# Swapping side chains on a minibinder for an archaeal SWIM-type protein

Our target, an archaeal SWIM-type domain-containing protein: MPSKIVPRLKRARRINDEEISIQKLGENRIEAIIGDYHLVIDLENRIILHDCADWSRCIPQKRFCKHLGKLFLTLPKEKSIEILRKIFSEKPYWEFRPYAGF

Our starting binder, a 93-residue minibinder: NKKKEKEKKKVLKKIKLIYNLIIKILVKVMMFVDSPIAEMMYKIVEKLLDKFEKIVDKGSDPALEKLNDILDKLVEFIEKLDKKIEEDDEDEQ

Structure prediction before any mutation:
């Protein structure tokens, strides 16, 4: 049976690991890390790259996971709205893909 | 002066809250699978963004409160739809 101390410490770190870090906030590209997961929004090529557990189900439906929601609630508000409107209005041209590399 | 500055800060705070509500709605719309309701909700939000822009220029606190009420009701509606969709998926599996 795992010790009570070990599960408690891991839960605390997982809460902290879900913190969002914006790695790049460019005109045409946003890169972020949420916990151990990566998020890339490539506005030039209309691609979203991600690697969370739910993402494989999101890809074929072109729907957001909760991590994308957290990203847009964190970005500057005007930028979030601009990007969200672009994705929704141009959804057939967007591709959701696995983050393959690191 | 100080009264005008304090009223301006209050208006700016409400503007930031409204931005948050709009983003929550847009995110939720994007979490829905291919839904005519999601498209309808997006069109409503587009019209509200147009009104929001005009209200921001005026700085009208009562107009911001009314917009906030509308957006809160939209969030409530979307959350009820989201829960209903989850229940239907559970029934299938």
């Amino acid at each position: 049976m795992p010790s009570k101390i070990v599960p408690r410490l891991k839960r605390a770190r997982r809460i902290n690991d879900e913190e969002i870090s914006i790695q790049k906030l460019g005109e045409n590209r946003i890169e972020a890390i949420i916990g151990d997961y990566h998020l890339v929004i490539d506005l030039e090529n209309r691609i979203i790259l991600h690697d969370c557990a739910d993402w494989s189900r999101c890809i074929p439906q072109k729907r957001f996971c909760k991590h994308l929601g957290k990203l847009f609630l964190t970005l500057p508000k005007e930028k979030s709205i601009e990007i969200l409107r672009k994705i929704f209005s141009e959804k057939p041209y967007w591709e959701f893909r696995p983050y393959a590399g690191f | 002066n100080k009264k005008k500055e304090k009223e301006k800060k209050k208006v700016l705070k409400k503007i930031k809250l409204i931005y948050n509500l709009i983003i929550k709605i847009l995110v939720k719309v994007m979490m829905f699978v291919d839904s005519p309701i999601a498209e309808m909700m997006y069109k409503i939000v587009e019209k509200l963004l147009d009104k929001f822009e005009k209200i921001v220029d005026k700085g009208s606190d009562p107009a911001l409160e009314k917009l906030n009420d509308i957006l809160d009701k939209l969030v409530e509606f979307i959350e009820k739809l989201d829960k209903k969709i989850e229940e239907d998926d559970e029934d299938e599996q």

The site was mostly helical, offering the target's hydrophobic Leu73, Ile81, Leu84 and Phe88, its charged Lys77, Glu78 and Arg85, and a loop carrying Phe64. Every structure and binding verdict here was computed, with no experiment behind it.

Swaps were always in the binder, and the residues they touched belong to the target. The starting binder was our first running best.

## Mutant 1

We began with Ile23Lys, Leu26Phe and Phe32Leu. Ile23 had nestled among the target's Phe72, Leu73, Lys77, Ser80 and Ile81, Leu26 met Leu84, and Phe32 grazed Arg63. The way I see it, this was a predicted loss for binding. The binder shifted, its lysine hydrogen-bonding to target backbone and its Phe26 reaching Phe88. A charge in that greasy hollow may have cost more than those bonds repaid.

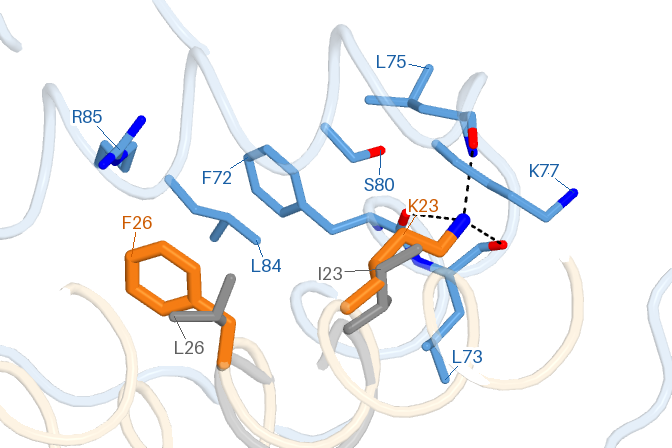
Ile23Lys and Leu26Phe near Phe72, Leu73 and Leu84, with old side chains gray, new ones orange and target residues blue. Only one of the repeated predictions is pictured each time, with dashes for its possible hydrogen bonds; the text follows the consensus of the predictions, so the two can differ.

## Mutant 2

Next came Leu26Val, Met30Gln and Glu46Asp. Leu26 had touched Leu84, Met30 lay against Phe64 and Phe88, and Glu46 paired with Arg85. The computed verdict was sharply reduced binding. The salt bridge survived and Gln30 hydrogen-bonded to Lys62's backbone, but Val26 traded Leu84 for Phe88. Poorer hydrophobic packing was a plausible cause.

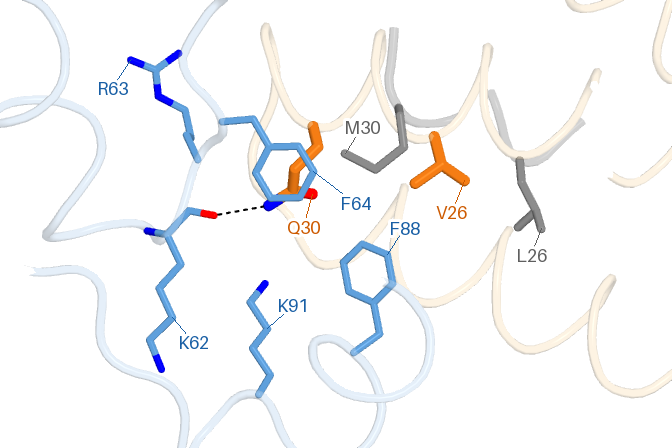
Met30Gln and Leu26Val near the target's Lys62, Phe64 and Phe88.

## Mutant 3

Here we had Tyr42Phe and Asp72Glu. Tyr42 had rested on Arg85 and Phe88, while Asp72 had no steady partner. For this mutant, the modelled interface bound no differently, so the running best stayed. Phe42 kept both contacts, suggesting that the hydroxyl was dispensable.

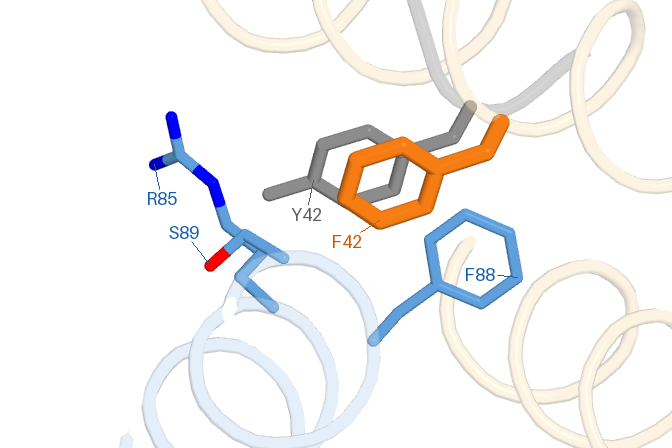
Tyr42Phe beside the target's Arg85 and Phe88.

## Mutant 4

Val29Asn, Glu39Val and Tyr42His all bordered the target's Phe88: Val29 and Tyr42 had leaned on it, and Glu39 brushed it. Against the running best, predicted binding went to the running best by a wide margin. Asn29 and Val39 touched Phe88, but His42 kept only Arg85. Polar groups probably made poorer neighbors for that ring.

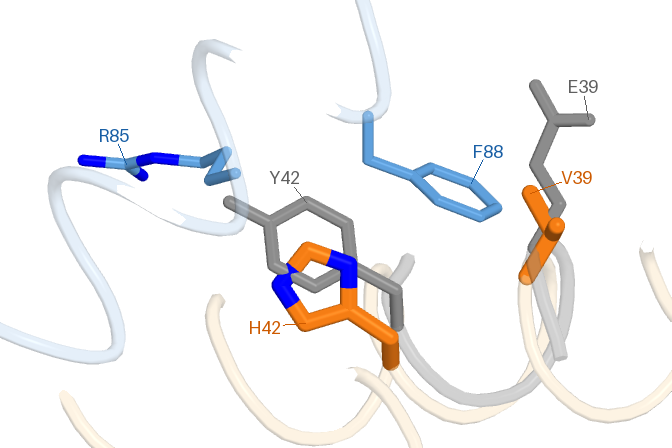
Tyr42His and Glu39Val near the target's Arg85 and Phe88.

## Mutant 5

Then came Tyr19Leu and Val29Pro. Tyr19 had covered Lys77, Glu78 and Ile81, and Val29 met Phe88. After these swaps, the binder was predicted to hold on more loosely than the running best. Leu19 kept only Lys77, and the binder's Met30 left Phe88. Proline lacks the backbone hydrogen a helix uses, so it may have distorted the first helix.

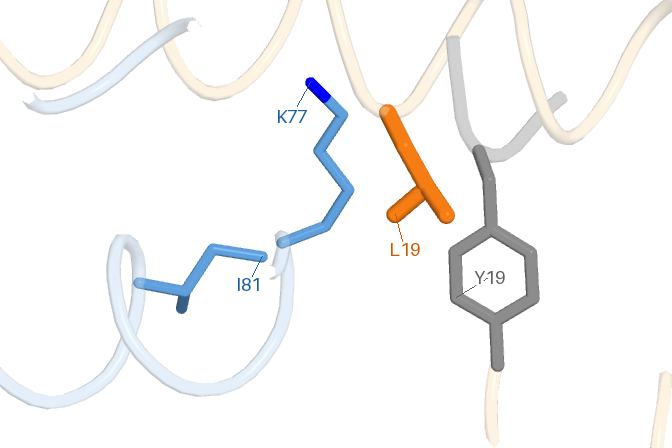
Tyr19Leu near the target's Lys77 and Ile81.

## Mutant 6

Consider Met30Arg, Phe32Tyr and Leu49Phe. Met30 had packed against Phe64 and Phe88, Phe32 skimmed Arg63, and Leu49 met Ile81 and Arg85. What these swaps did to predicted binding was weaken it greatly. No reliable bound arrangement emerged, leaving no contacts to read. My guess is that arginine suited the aromatic pair poorly.

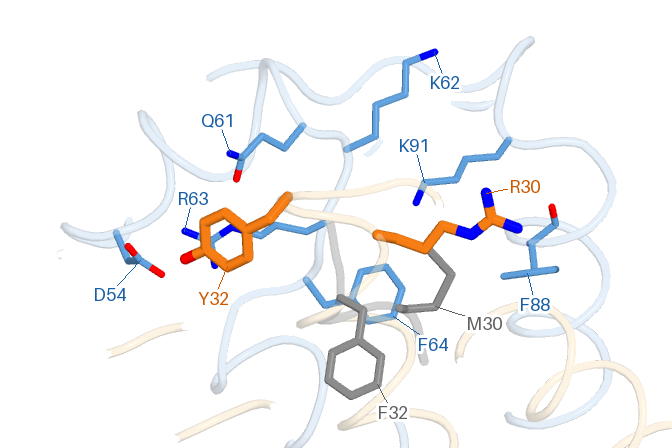
Met30Arg and Phe32Tyr, laid onto the earlier pose near the target's Arg63, Phe64 and Phe88.

## Mutant 7

This one combined Ile22Leu, Ile23Val and Val75Leu. Ile22 had touched Ile81, Ile23 filled the hollow by Phe72 and Leu73, and Val75 had no regular contact. As I see it, this was a predicted gain for binding, and it became the running best. Leu22 kept Ile81, Val23 gave up only Phe72, and Leu75 grazed Leu9. The binder shifted, its Asp50 now pairing with Arg85. Perhaps the helix seated better, though no single swap could take the credit.

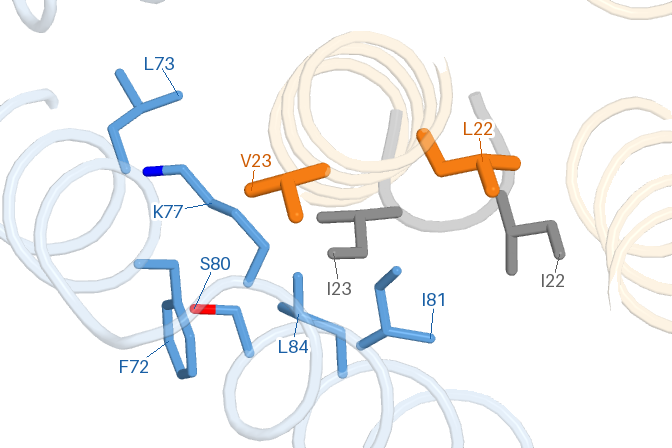
Ile23Val and Ile22Leu near the target's Leu73, Lys77 and Ile81.

## Mutant 8

On that background came Val23Ile, Leu26Ile and Glu87Ser. Val23 had met Leu73, Lys77, Ser80 and Ile81, Leu26 spanned Ile81 and Leu84, and Glu87 brushed Ile5. The verdict was much reduced binding, as computed. Ile23 retained only Ile81, Ile26 moved to Phe88, and Ser87 had no partner. Since the starting binder had accommodated Ile23, I suspected the changed branching at position 26.

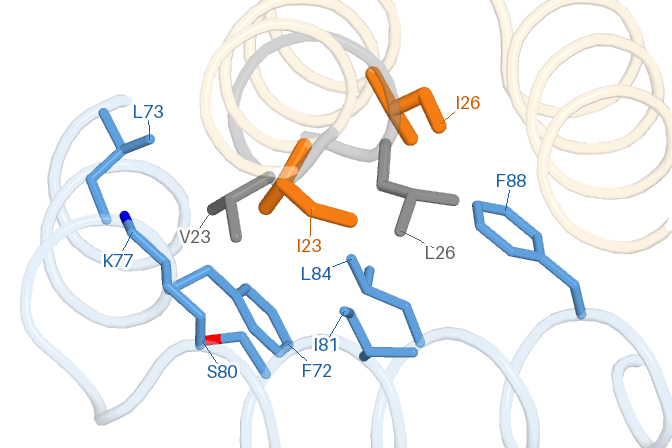
Val23Ile and Leu26Ile near the target's Ile81, Leu84 and Phe88.

## Mutant 9

Now take Asn20Gln and Gln93Asp. Asn20 had just reached Lys77, and the terminal Gln93 had no lasting contact. This mutant's interface was predicted to bind worse. Gln20 settled against Lys77, Asp93 stayed free, and the binder's Glu86 lost its salt bridge to Arg8. These small changes did not clearly explain the result.

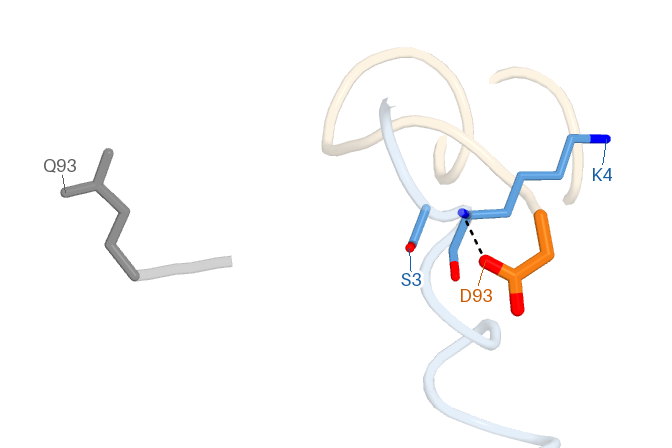
Gln93Asp near the target's Ser3 and Lys4.

## Mutant 10

We moved to Tyr19Asn, Glu53Asn and Glu86Ser. Tyr19 had covered Lys77, Glu78 and Ile81, while Glu53 paired with Arg85 and Glu86 with Arg8. In predicted binding, the advantage lay with the running best. Asn19 lost Glu78 and both salt bridges vanished, so weaker attraction to the target's arginines may have contributed.

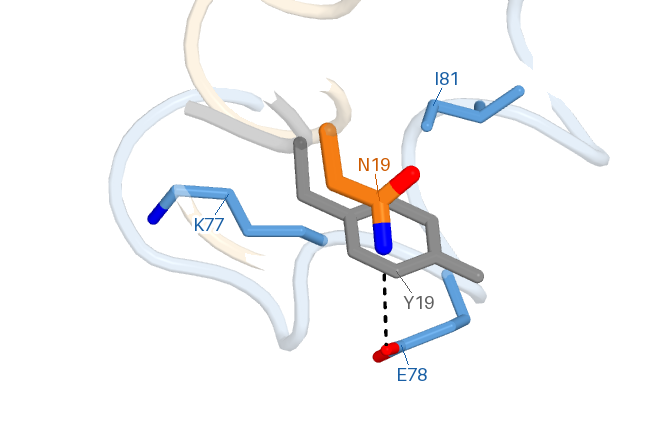
Tyr19Asn beside the target's Lys77, Glu78 and Ile81.

## Mutant 11

Next were Glu46Phe, Asp50Glu and Glu87His. Glu46 and Asp50 had both formed salt bridges with Arg85, and Glu87 skimmed Ile5. Afterward, the modelled binder held on far more loosely than the running best. Glu50 kept its bridge, Phe46 merely lay against Arg85, and His87 made no steady contact. Replacing a charge partner with a bulky ring was the likeliest cost.

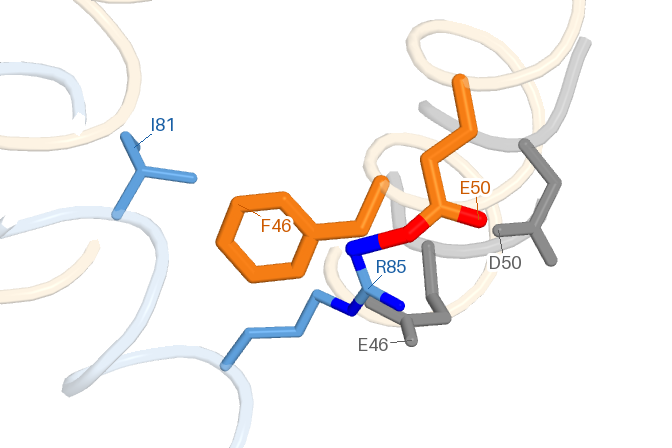
Glu46Phe and Asp50Glu near the target's Ile81 and Arg85.

## Mutant 12

Here the swaps were Val27Ser and Glu92Ala. Val27 had sat on Gly69, and Glu92 lay near the like-charged Asp54. Their effect on computed binding was to weaken it. Ala92 removed that repulsion, but Ser27 only grazed Phe64, Gly69, Phe72 and Leu84. A glycine leaves a shallow dent, which valine presumably filled better.

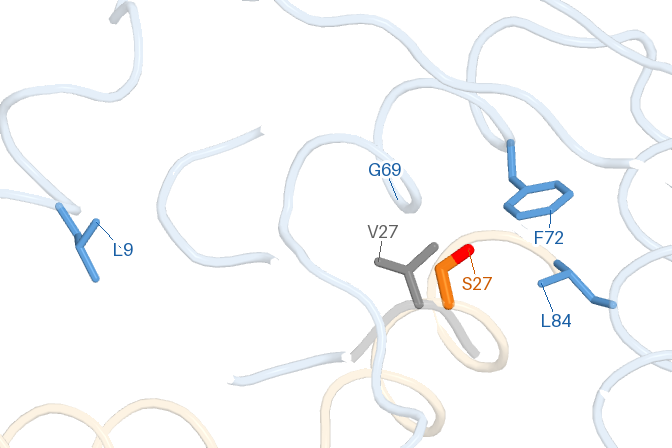
Val27Ser near the target's Gly69, Phe72 and Leu84.

## Mutant 13

Lys24Trp and Val29Phe introduced aromatic rings. Lys24 had been near the like-charged Arg13, and Val29 against Phe88. To my eye, this was a large predicted loss for binding. The mutant found no trustworthy placement on the target. Crowding was conceivable, but there were no contacts to confirm it.

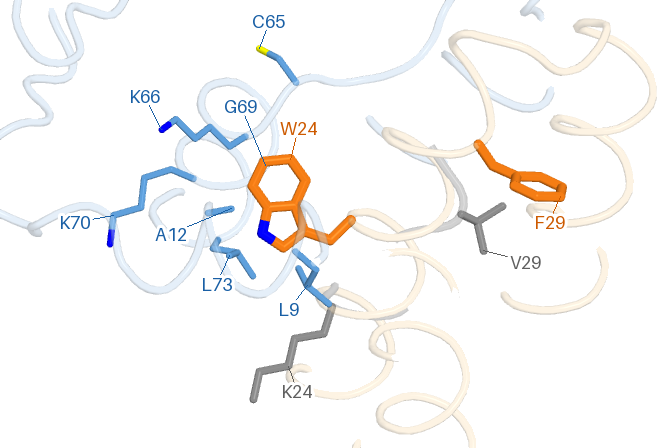
Lys24Trp and Val29Phe, laid onto the earlier pose near the target's Leu9, Lys66 and Gly69.

## Mutant 14

Tyr19Leu returned, now with Asn68Leu. Tyr19 had touched Lys77, Glu78 and Ile81, and Asn68 had no stable partner. The predicted verdict was improved binding, and both swaps entered the running best. Leu19 touched only Glu78, and Leu68 stayed off the target. In the shifted pose, the binder's Lys24 left Arg13, but its Glu86 lost Arg8. The contacts did not explain the gain, though it pointed suspicion in mutant 5 toward the proline.

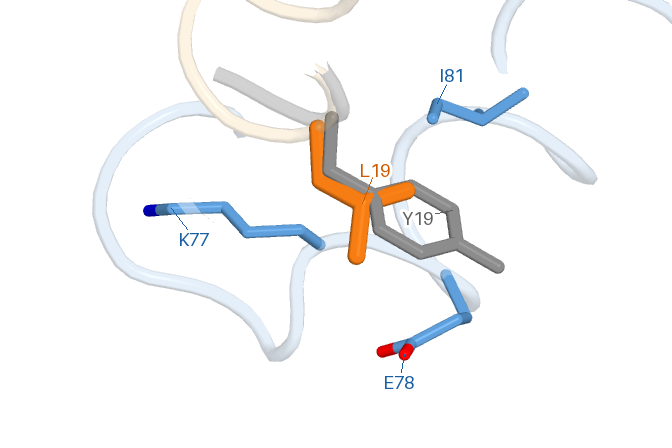
Tyr19Leu beside the target's Lys77, Glu78 and Ile81.

## Mutant 15

Then we had Val29Glu, Phe32Gln and Glu53Asp. Val29 had met Phe88, Phe32 brushed Arg63, and Glu53 paired with Arg85. For this mutant, the computed interface bound worse. Glu29 and Asp53 lost their partners, Gln32 skimmed Arg63 and Lys91, and the binder's Leu22 and Leu26 left Ile81. Glutamate probably suited Phe88 poorly, and aspartate may have been too short for Arg85.

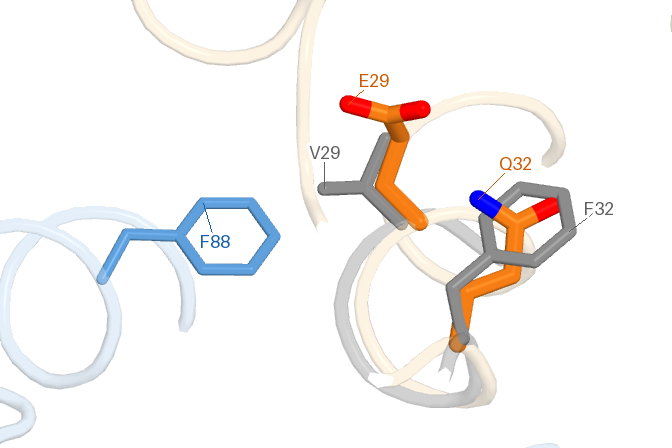
Phe32Gln and Val29Glu near the target's Phe88.

## Mutant 16

Leu12Arg and Asp72Glu changed residues with no steady hold on the target. Against the running best, predicted binding was a tie, and neither swap was kept. The new side chains made no lasting contact either, which likely explained the tolerance.

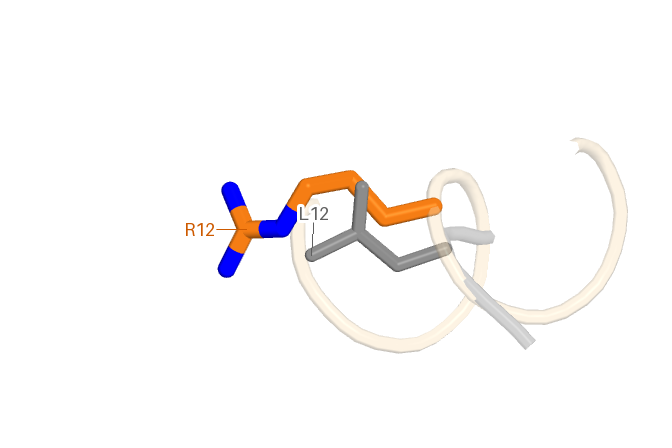
Leu12Arg, with no target residue close enough to draw.

## Mutant 17

Leu19Glu and Leu22Asp replaced leucines that had rested on Glu78 and Ile81, respectively. After these swaps, the binder was expected to hold on much more loosely than the running best. No dependable complex emerged. Plausibly, Glu19 repelled the target's Glu78, while Asp22 put a charge against hydrophobic Ile81.

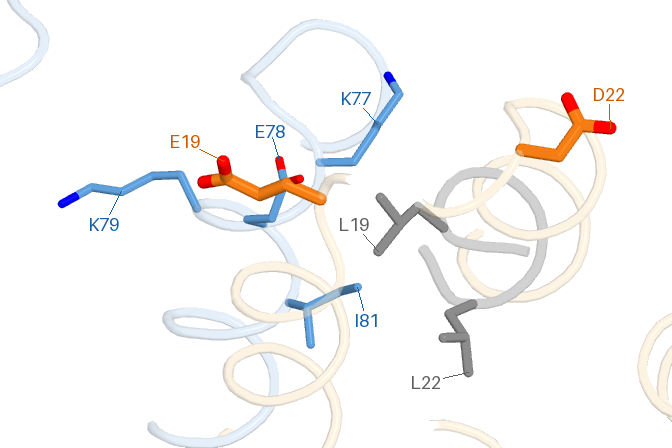
Leu19Glu and Leu22Asp, laid onto the earlier pose near the target's Lys77, Glu78 and Ile81.

## Mutant 18

Leu26Tyr came with Asp72Glu. Leu26 had spanned Ile81 and Leu84, and Asp72 lacked a partner. What this pair did to modelled binding was weaken it. Tyr26 kept Leu84 but exchanged Ile81 for Phe88, and Glu72 stayed free. Asp72Glu had appeared in both ties, so the tyrosine's poorer fit was the probable cause.

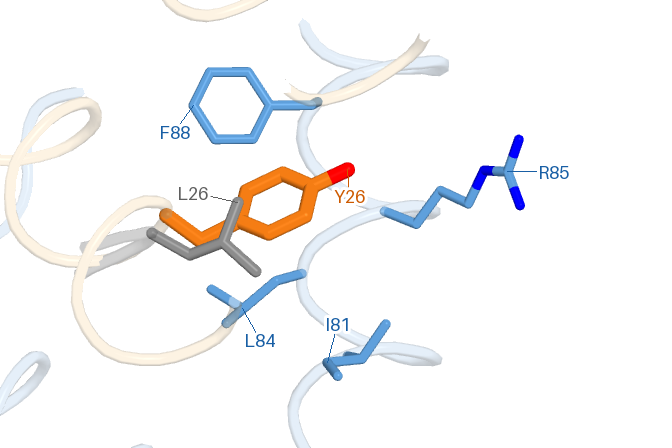
Leu26Tyr among the target's Ile81, Leu84, Arg85 and Phe88.

## What this target wants

The overall best was mutant 14, carrying Tyr19Leu, Ile22Leu, Ile23Val, Asn68Leu and Val75Leu. Its interface was confidently modelled, and it was predicted to bind better than the start.

Its sequence: NKKKEKEKKKVLKKIKLILNLLVKILVKVMMFVDSPIAEMMYKIVEKLLDKFEKIVDKGSDPALEKLLDILDKLLEFIEKLDKKIEEDDEDEQ

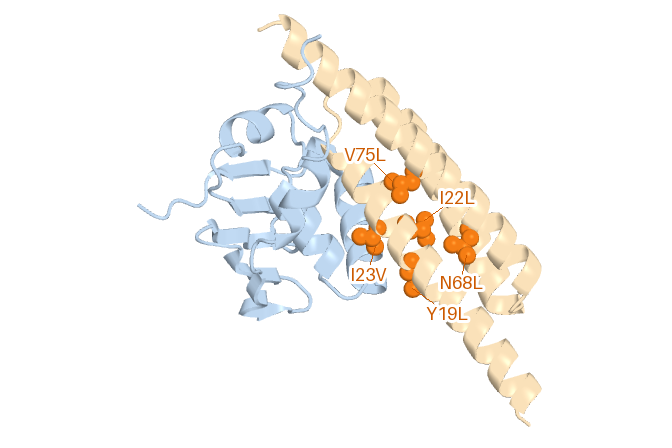
The final complex, with the target pale blue, the binder pale orange and side chains that differ from the start as orange spheres.

The predictions favored a hydrophobic face on the binder's first helix: Leu22 on the target's Ile81, Val23 beside Leu73, Leu26 across Ile81 and Leu84, and Val27 over Gly69. Farther along, the binder's Val29 met Phe88, while its Met30 packed against Phe64, Ile87 and Phe88 and shared a backbone hydrogen bond with Phe64. Leucine sufficed at binder position 19.

On the second helix, they favored tyrosine or phenylalanine at position 42 against the target's Phe88, and glutamates at 46 and 53 pairing with Arg85, which the binder's Leu49 also touched.

They disfavored charged or polar residues on the hydrophobic face, proline within the first helix, and fewer acidic partners for Arg85. Every mutant that replaced the binder's Leu26 or Val29 also fared worse. Because swaps always came in groups, these preferences remain inferences, but the predictions favored well-fitting hydrophobic side chains over sheer size, with acids placed to meet the target's Arg85.